Minibinder variants against ribosomal protein uL24c

The target is large ribosomal subunit protein uL24c from the PX clade.

Target sequence: MEKKRRLKKGDEVKIISGAYKGEFGIIKKVLTKSNKIIVNSINIKVKHIKPSRISQTGNIKRFEFPIHISNVSLRKGVENS

Starting binder sequence: SEEERRIFERAERIIDDLIYEYERLGRVDLDLEQEIDSALVEFYYIAIDLDMDDLLDYVFDKMMEFERLKAEARRRQ

Computed backbone of the complex, before any changes:
């Protein structure tokens, strides 16, 4: 809402709500149209899946669930302007 | 692109059909849950790999819907 700098891949953010509140992570992907981001190693969901070329072993896969930008803040410290 | 459009339409057909089956079943079916979650995760990675934002948003929406449906099935069991 009041963000002055657009979040970009590689930025470090702090999670400010939910189960991961207070944790930090690096933005892996930005979904500009829906105002969501994927943060490395944060908001991980586990699914029981069938073996496939993307499954290494077993039937369990982990993936980072997107987070709405309103639930994070840029960690950079001091911002311009 | 035309190829991305085909991928998206295929994802919609597969995911919508499977979720519809689960919803009509009305009870917990772990094998069907795995099939649906497998499809969702595969299209999630396809969307990331091909940078398809619209597909990723669709997949995310369906994952949330399916988690809700799984919870409902468990409450009725």
């Amino acid at each position: 809402m009041e963000k002055k700098r657009r979040l970009k891949k590689g930025d470090e953010v702090k999670i400010i709500s939910g189960a991961y509140k207070g944790e930090f992570g690096i933005i892996k992907k930005v979904l500009t149209k829906s105002n969501k981001i994927i943060v490395n190693s944060i908001n991980i969901k586990v699914k029981h899946i069938k073996p496939s070329r993307i499954s290494q072993t077993g039937n369990i896969k982990r993936f980072e669930f997107p987070i709405h930008i309103s639930n994070v803040s840029l960690r950079k410290g001091v911002e311009n302007s | 692109s035309e190829e991305e459009r085909r991928i998206f339409e295929r994802a919609e057909r597969i995911i919508d059909d499977l979720i519809y089956e689960y919803e009509r079943l009305g009870r917990v079916d772990l094998d069907l849950e795995q099939e649906i979650d497998s499809a969702l995760v595969e299209f999630y990675y396809i969307a990331i790999d091909l940078d398809m934002d619209d597909l990723l948003d669709y997949v995310f929406d369906k994952m949330m819907e399916f988690e809700r449906l799984k919870a409902e099935a468990r409450r009725r069991q």

All structures and binding outcomes here are computed predictions, not measurements.

1. Binder Asp51, in the loop between helices 2 and 3, forms a salt bridge with target Lys29. Does Asp51→Asn improve binding, or is it a liability? Prediction: Neither; it's about neutral, and the starting design remains the baseline. Asn51 hydrogen-bonds to Lys29, so a polar partner seems sufficient here.

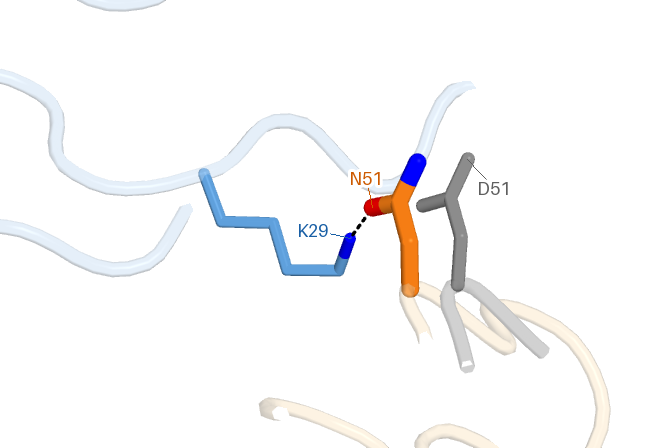
Asp51→Asn beside target Lys29, with the old side chain gray, the new one orange and target residues blue. In every panel, a dashed line is a polar contact in that particular model; only those that persist from model to model count as bonds in the text.

2. Binder Tyr44 in helix 2 rests against target Phe63, and Asp57 in helix 3 hydrogen-bonds to target Ser34. Compared with the baseline, does Tyr44→Phe/Asp57→Phe bind better? Prediction: No, binding declines sharply. The binder cannot be placed reliably. Both mutations remove hydrogen-bonding groups, but either could be responsible.

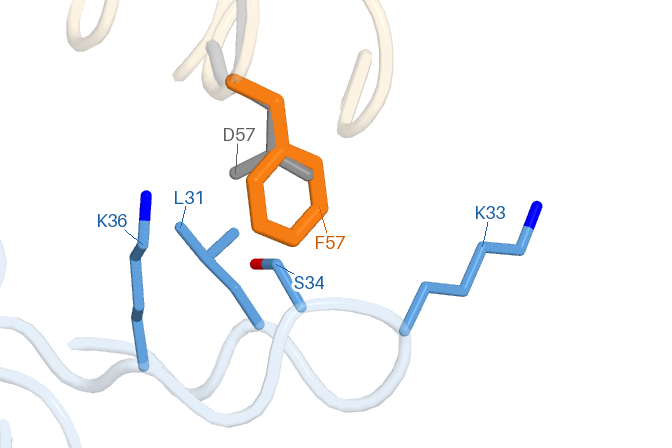
Asp57→Phe laid onto the earlier design's pose, with target Leu31, Lys33, Ser34 and Lys36.

3. Binder Asp37 in helix 2 lies along target Lys47 in a salt bridge, while Phe60 in helix 3 touches target Phe65 and Pro66. What does Asp37→Val/Phe60→Gln do to the strength of the complex? Prediction: Weakens it greatly. The binding position becomes uncertain. Losing a charge pair and putting an amide against nonpolar residues are both plausible costs.

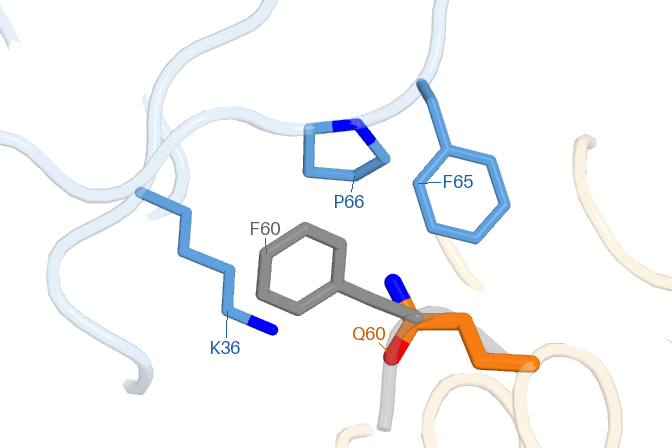
Phe60→Gln with target Lys36, Phe65 and Pro66.

4. In helix 3, binder Asp53 pairs with target Lys29 and touches Leu31, and Asp57 bonds to target Ser34. How does Asp53→Gly/Asp57→His alter recognition of the target? Prediction: Recognition worsens markedly. No dependable arrangement emerges. Two acids disappear beside a lysine-rich surface, and glycine may also loosen the helix.

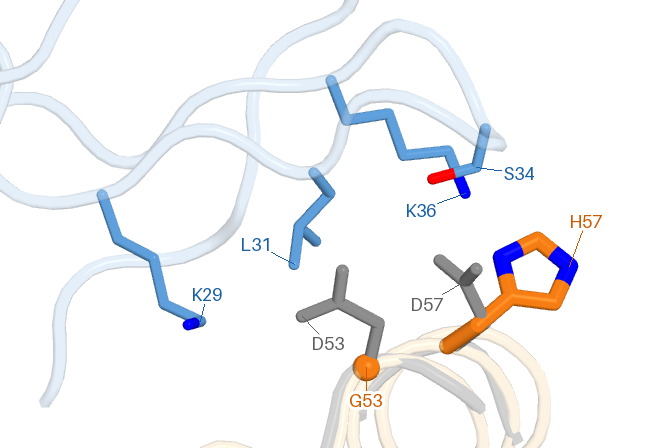
Asp53→Gly/Asp57→His laid onto the earlier design's pose, with target Lys29, Leu31, Ser34 and Lys36.

5. Binder Met63 in helix 3 meets target Phe63 and Phe65, and binder Met64 also meets Phe65. Does Met63→Phe/Met64→Pro make this a weaker binder? Prediction: Yes, a weaker binder. Its placement is unclear. Proline lacks the backbone hydrogen a helix needs, a likely problem, although the rigid new ring could also contribute.

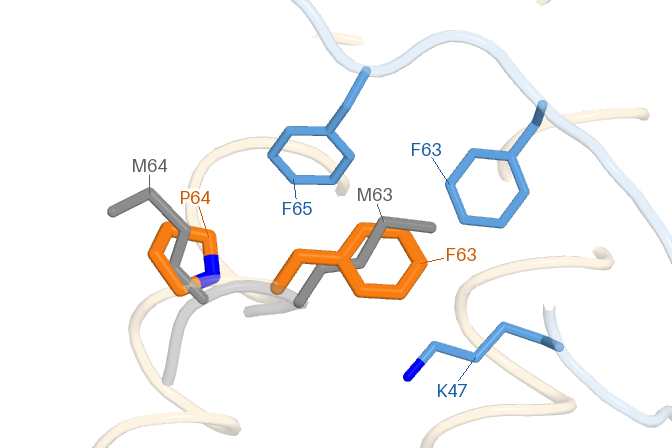
Met63→Phe/Met64→Pro with target Lys47, Phe63 and Phe65.

6. Binder Ser38 in helix 2 touches target Ile49 and hydrogen-bonds to the Lys50 backbone; binder Asp57 bonds to target Ser34. Is Ser38→Asp/Asp57→Gly a help to binding or a liability? Prediction: It's a liability. The model settles on no trustworthy complex. Aspartate may sit poorly against Ile49, and glycine has no side chain to offer Ser34.

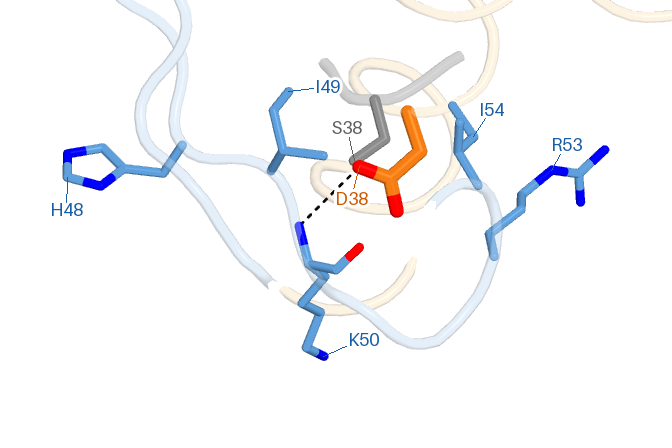
Ser38→Asp with target His48, Ile49 and Lys50.

7. Binder Tyr45 in helix 2 hydrogen-bonds to the backbone of target Arg62, and binder Met64 leans on target Phe65. Has Tyr45→Phe/Met64→Leu improved binding over the baseline? Prediction: Yes, binding has improved, and this variant becomes the baseline. Phe45 gives up the hydrogen bond and lies against target Lys61, while Leu64 keeps the Phe65 contact. Nonpolar packing may suit both sites, but their contributions cannot be separated.

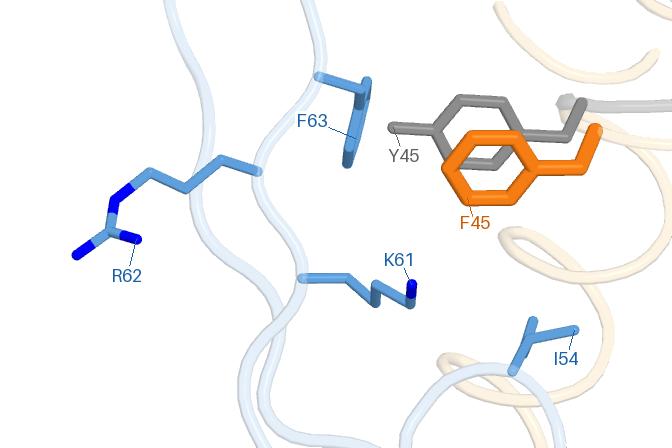
Tyr45→Phe with target Ile54, Lys61, Arg62 and Phe63.

8. Binder Ser38 still touches target Ile49 and bonds to the Lys50 backbone. What does Ser38→Thr do to the strength of the complex? Prediction: Nothing notable, so the baseline stays. Thr38 keeps both contacts, presumably because it retains a hydroxyl. Elsewhere, binder Met63 reaches target Lys47.

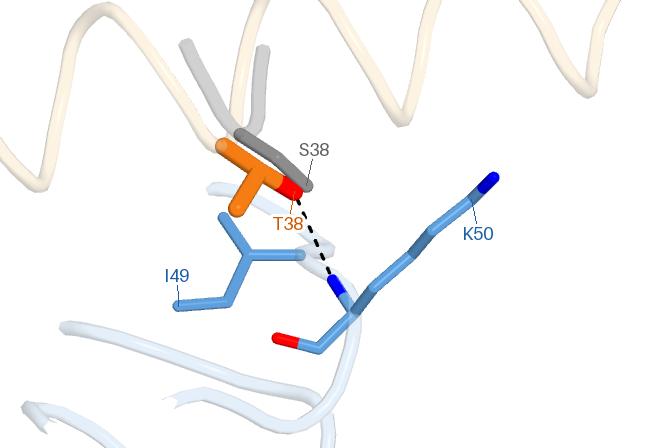
Ser38→Thr with target Ile49 and Lys50.

9. The ring of binder Tyr44 sits against target Phe63. How does Tyr44→His change recognition? Prediction: Recognition worsens. His44 still meets Phe63, but binder Gln34 loses target Ile49 and binder Asp57 loses target Leu31. The smaller, more polar ring may support the interface less well, allowing distant contacts to slip.

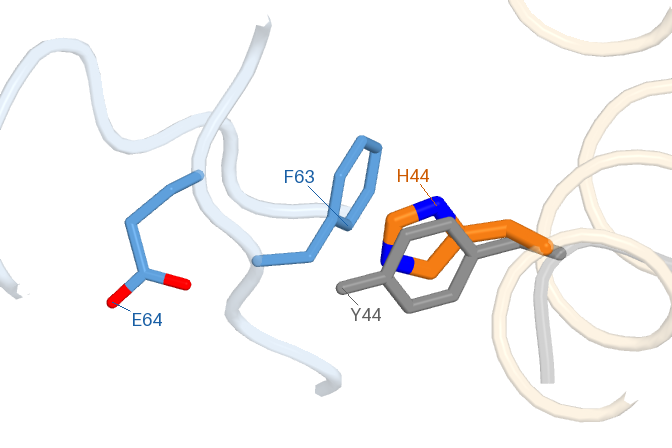
Tyr44→His with target Phe63 and Glu64.

10. Binder Ile48 in helix 2 only grazes target Lys29, while Asp57 touches target Leu31 and bonds to Ser34. Does Ile48→Met/Asp57→Glu weaken binding? Prediction: Not weaker; stronger, in fact, and both mutations enter the baseline. Met48 lies against target Lys28. Glu57 keeps the aspartate's contacts and adds a hydrogen bond to the Ser34 backbone. Longer reach probably helps, at one position or both.

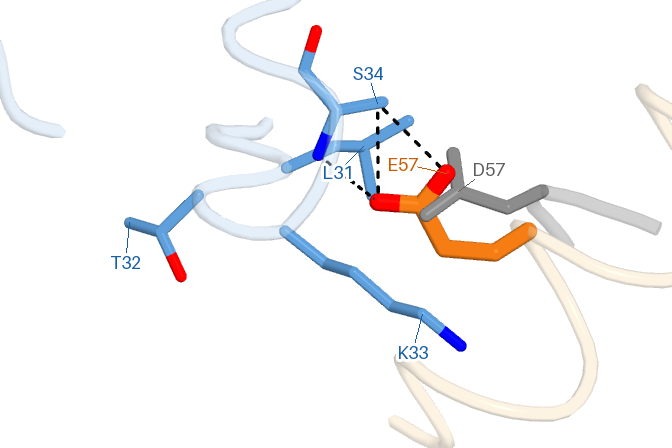
Asp57→Glu with target Leu31, Thr32, Lys33 and Ser34.

11. Binder Glu57 touches target Leu31 and bonds to both the side chain and backbone of Ser34. Does Glu57→Pro improve binding, or is it a liability? Prediction: It's a severe liability. The binder's position can no longer be assigned with confidence. Proline cannot supply those hydrogen bonds and probably distorts helix 3.

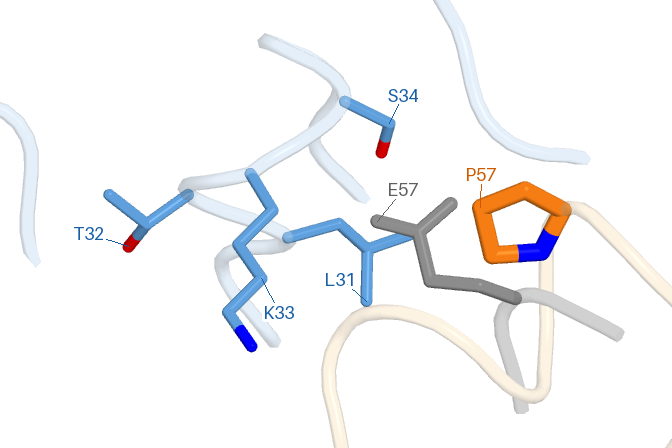
Glu57→Pro with target Leu31, Thr32, Lys33 and Ser34.

12. Binder Asp37 and Asp51 form salt bridges with target Lys47 and Lys29, respectively. Does Asp37→Glu/Asp51→Asn bind better than the baseline? Prediction: No, binding declines. Glu37 keeps its bridge, and Asn51 hydrogen-bonds to Lys29. Binder Gln34 gains a bond to the target's His48 backbone, and binder Glu42 meets target Ile54. These contacts do not explain the decline. Asn51 alone was neutral on an earlier baseline, which casts suspicion on Glu37.

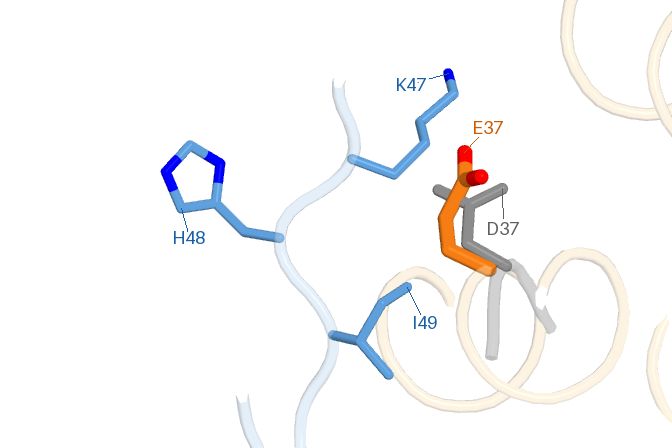
Asp37→Glu with target Lys47, His48 and Ile49.

13. Binder Phe60 now spans target Leu31, Ile38, Phe65 and Pro66. What does Phe60→Val do to the strength of the complex? Prediction: Strengthens it, giving a new baseline. Val60 keeps only Phe65 and Pro66, but binder Tyr44 gains contact with target Ile38 and a hydrogen bond to the Glu64 backbone. Removing the bulky ring apparently makes room for the tyrosine to settle in.

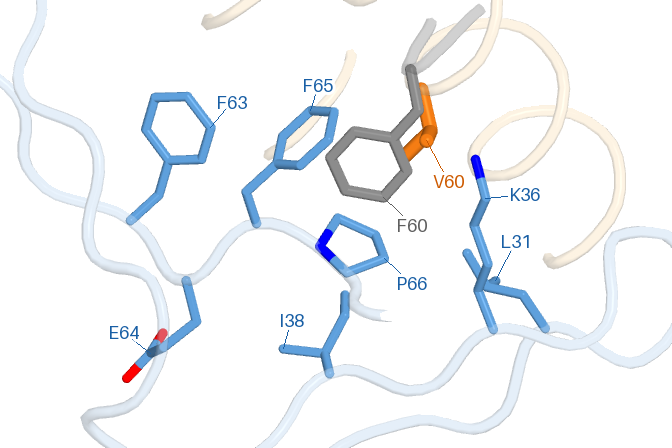
Phe60→Val with target Leu31, Ile38, Glu64, Phe65 and Pro66.

14. Binder Asp37 pairs with target Lys47, and Phe45 rests on target Lys61 and Phe63. How does Asp37→Tyr/Phe45→Trp alter recognition? Prediction: Recognition worsens greatly. Tyr37 touches Lys47 without a salt bridge. Trp45 keeps Phe63 and bonds to the Arg62 backbone, but leaves Lys61. Binder Val60 also loses target Phe65, and binder Glu67 loses its bridge to Lys47. Lost charge pairing and added bulk could both be to blame.

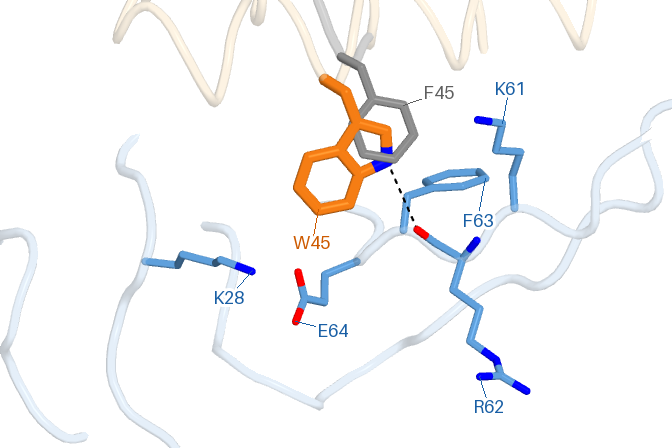
Phe45→Trp with target Lys61, Arg62 and Phe63.

15. Binder Ser38 contacts target Ile49 and the Lys50 backbone, while binder Lys70 in helix 3 sits near the like-charged target Lys47. Does Ser38→Thr/Lys70→Trp make a weaker binder? Prediction: No, a stronger one, and both mutations are carried forward. Thr38 preserves the serine's contacts, Trp70 makes no lasting contact, and binder Glu67 loses its bridge to Lys47. Since Thr38 alone was neutral earlier, relief of charge repulsion is a plausible explanation, though Trp70 is not tested alone.

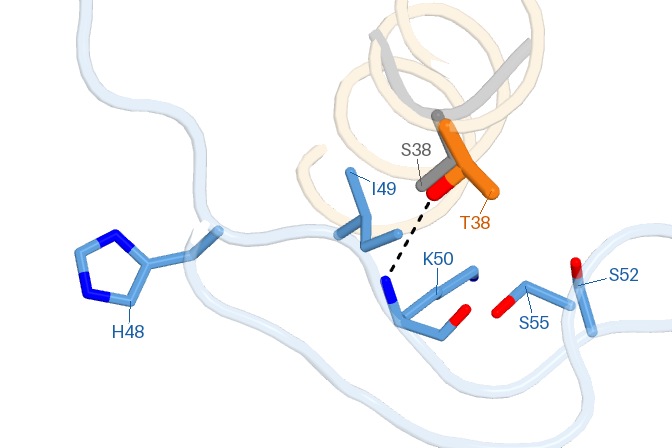
Ser38→Thr with target His48, Ile49 and Lys50.

16. Binder Val60 nestles against target Phe65 and Pro66. Is Val60→Thr a gain for binding or a liability? Prediction: Neither; it's roughly neutral, and valine stays. Thr60 holds the same partners. Binder Val41 gains target Phe63, while binder Tyr44 loses target Ile38. Threonine resembles valine in shape, suggesting that compact size matters more here than being wholly nonpolar.

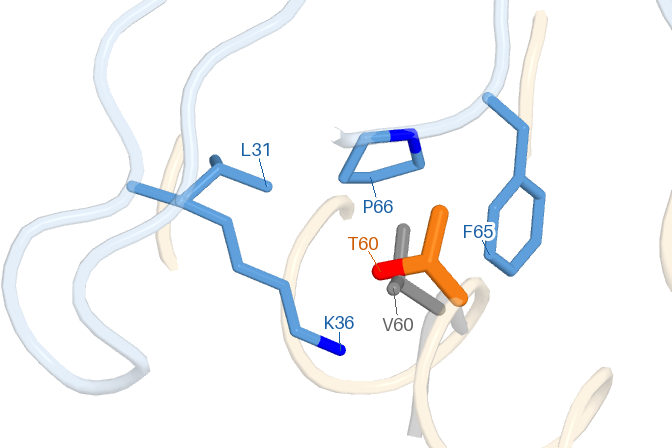
Val60→Thr with target Leu31, Lys36, Phe65 and Pro66.

17. Binder Ala39 in helix 2 has no stable target contact. Binder Glu57 now touches target Leu31 and Lys33, and bonds to the backbone of Thr32, Lys33 and Ser34 and to the Ser34 side chain. Does Ala39→Leu/Glu57→Gln improve on the baseline? Prediction: No, binding declines steeply. Leu39 makes no steady contact either, and Gln57 retains only the Ser34 side-chain bond, though binder Val41 gains target Phe63. A carboxylate probably suits this loop's backbone NH groups better than a neutral amide does, but an effect of Leu39 cannot be excluded.

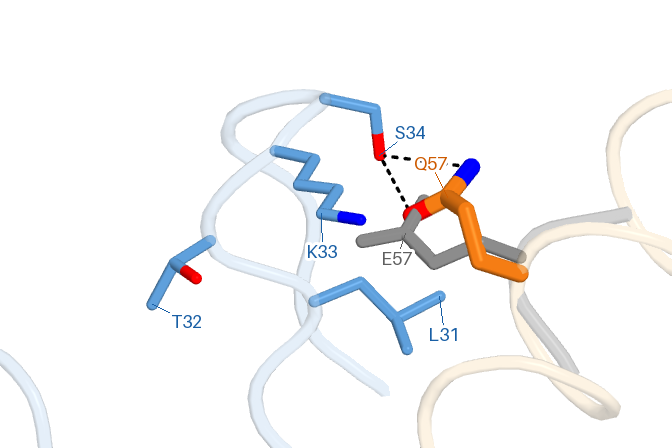
Glu57→Gln with target Leu31, Thr32, Lys33 and Ser34.

18. Binder Asp31 in helix 2 forms a salt bridge with target Lys50, and binder Met63 lies against target Phe63 and Phe65. What does Asp31→Glu/Met63→Leu do to the strength of the complex? Prediction: Weakens it greatly. Both new residues keep their partners, while binder Glu57 loses its bond to the target's Thr32 backbone. The contacts hardly account for so large a drop.

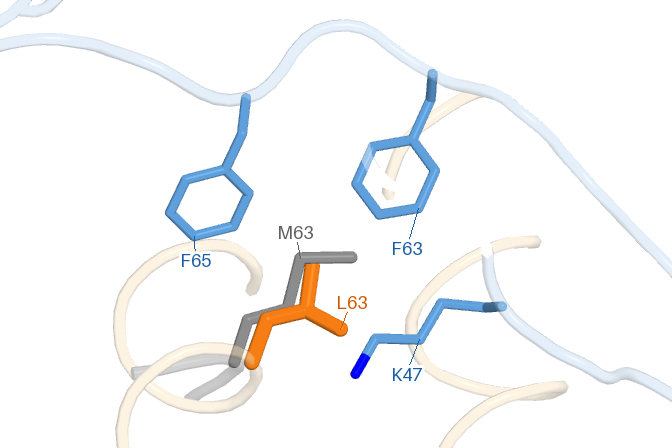
Met63→Leu with target Lys47, Phe63 and Phe65.

The best design is variant 15, predicted to bind far better than the start and with a confidently modelled interface. It carries Ser38→Thr/Tyr45→Phe/Ile48→Met/Asp57→Glu/Phe60→Val/Met64→Leu/Lys70→Trp.

Final binder sequence: SEEERRIFERAERIIDDLIYEYERLGRVDLDLEQEIDTALVEFYFIAMDLDMDDLLEYVVDKMLEFERLWAEARRRQ

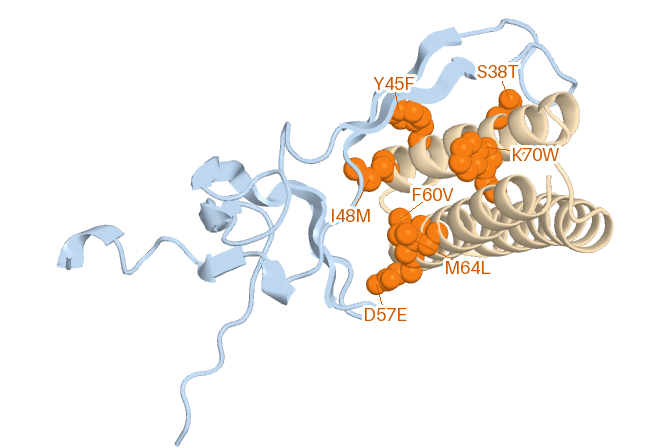
The whole final complex, with the target pale blue, the binder pale orange and side chains that differ from the start as orange spheres.

What does this target want from a binder? The predictions favor a nonpolar center bordered by acids. Binder Tyr44, Phe45, Val60, Met63 and Leu64 cover target Phe63, Phe65 and Pro66, while Val41 meets target Ile49, Leu56 meets target Leu31, and Met48 reaches target Lys28. Position 60 does best with compact valine or threonine, position 44 prefers tyrosine to histidine, and serine or threonine at 38 serves the target's Lys50 backbone.

Among the acids, the predictions favor binder Glu57 against the target loop from Thr32 to Ser34, Asp37 opposite target Lys47, Asp31 opposite Lys50, and Asp53 and Asp51 opposite Lys29, although asparagine alone is tolerated at 51. They argue against proline in helix 3, a bulky ring at 60 and, more tentatively, lysine at 70. Variants that remove the acid at 37, 53 or 57, or lengthen it at 31 or 37, are all predicted to bind worse, though most carry another mutation that may share the blame.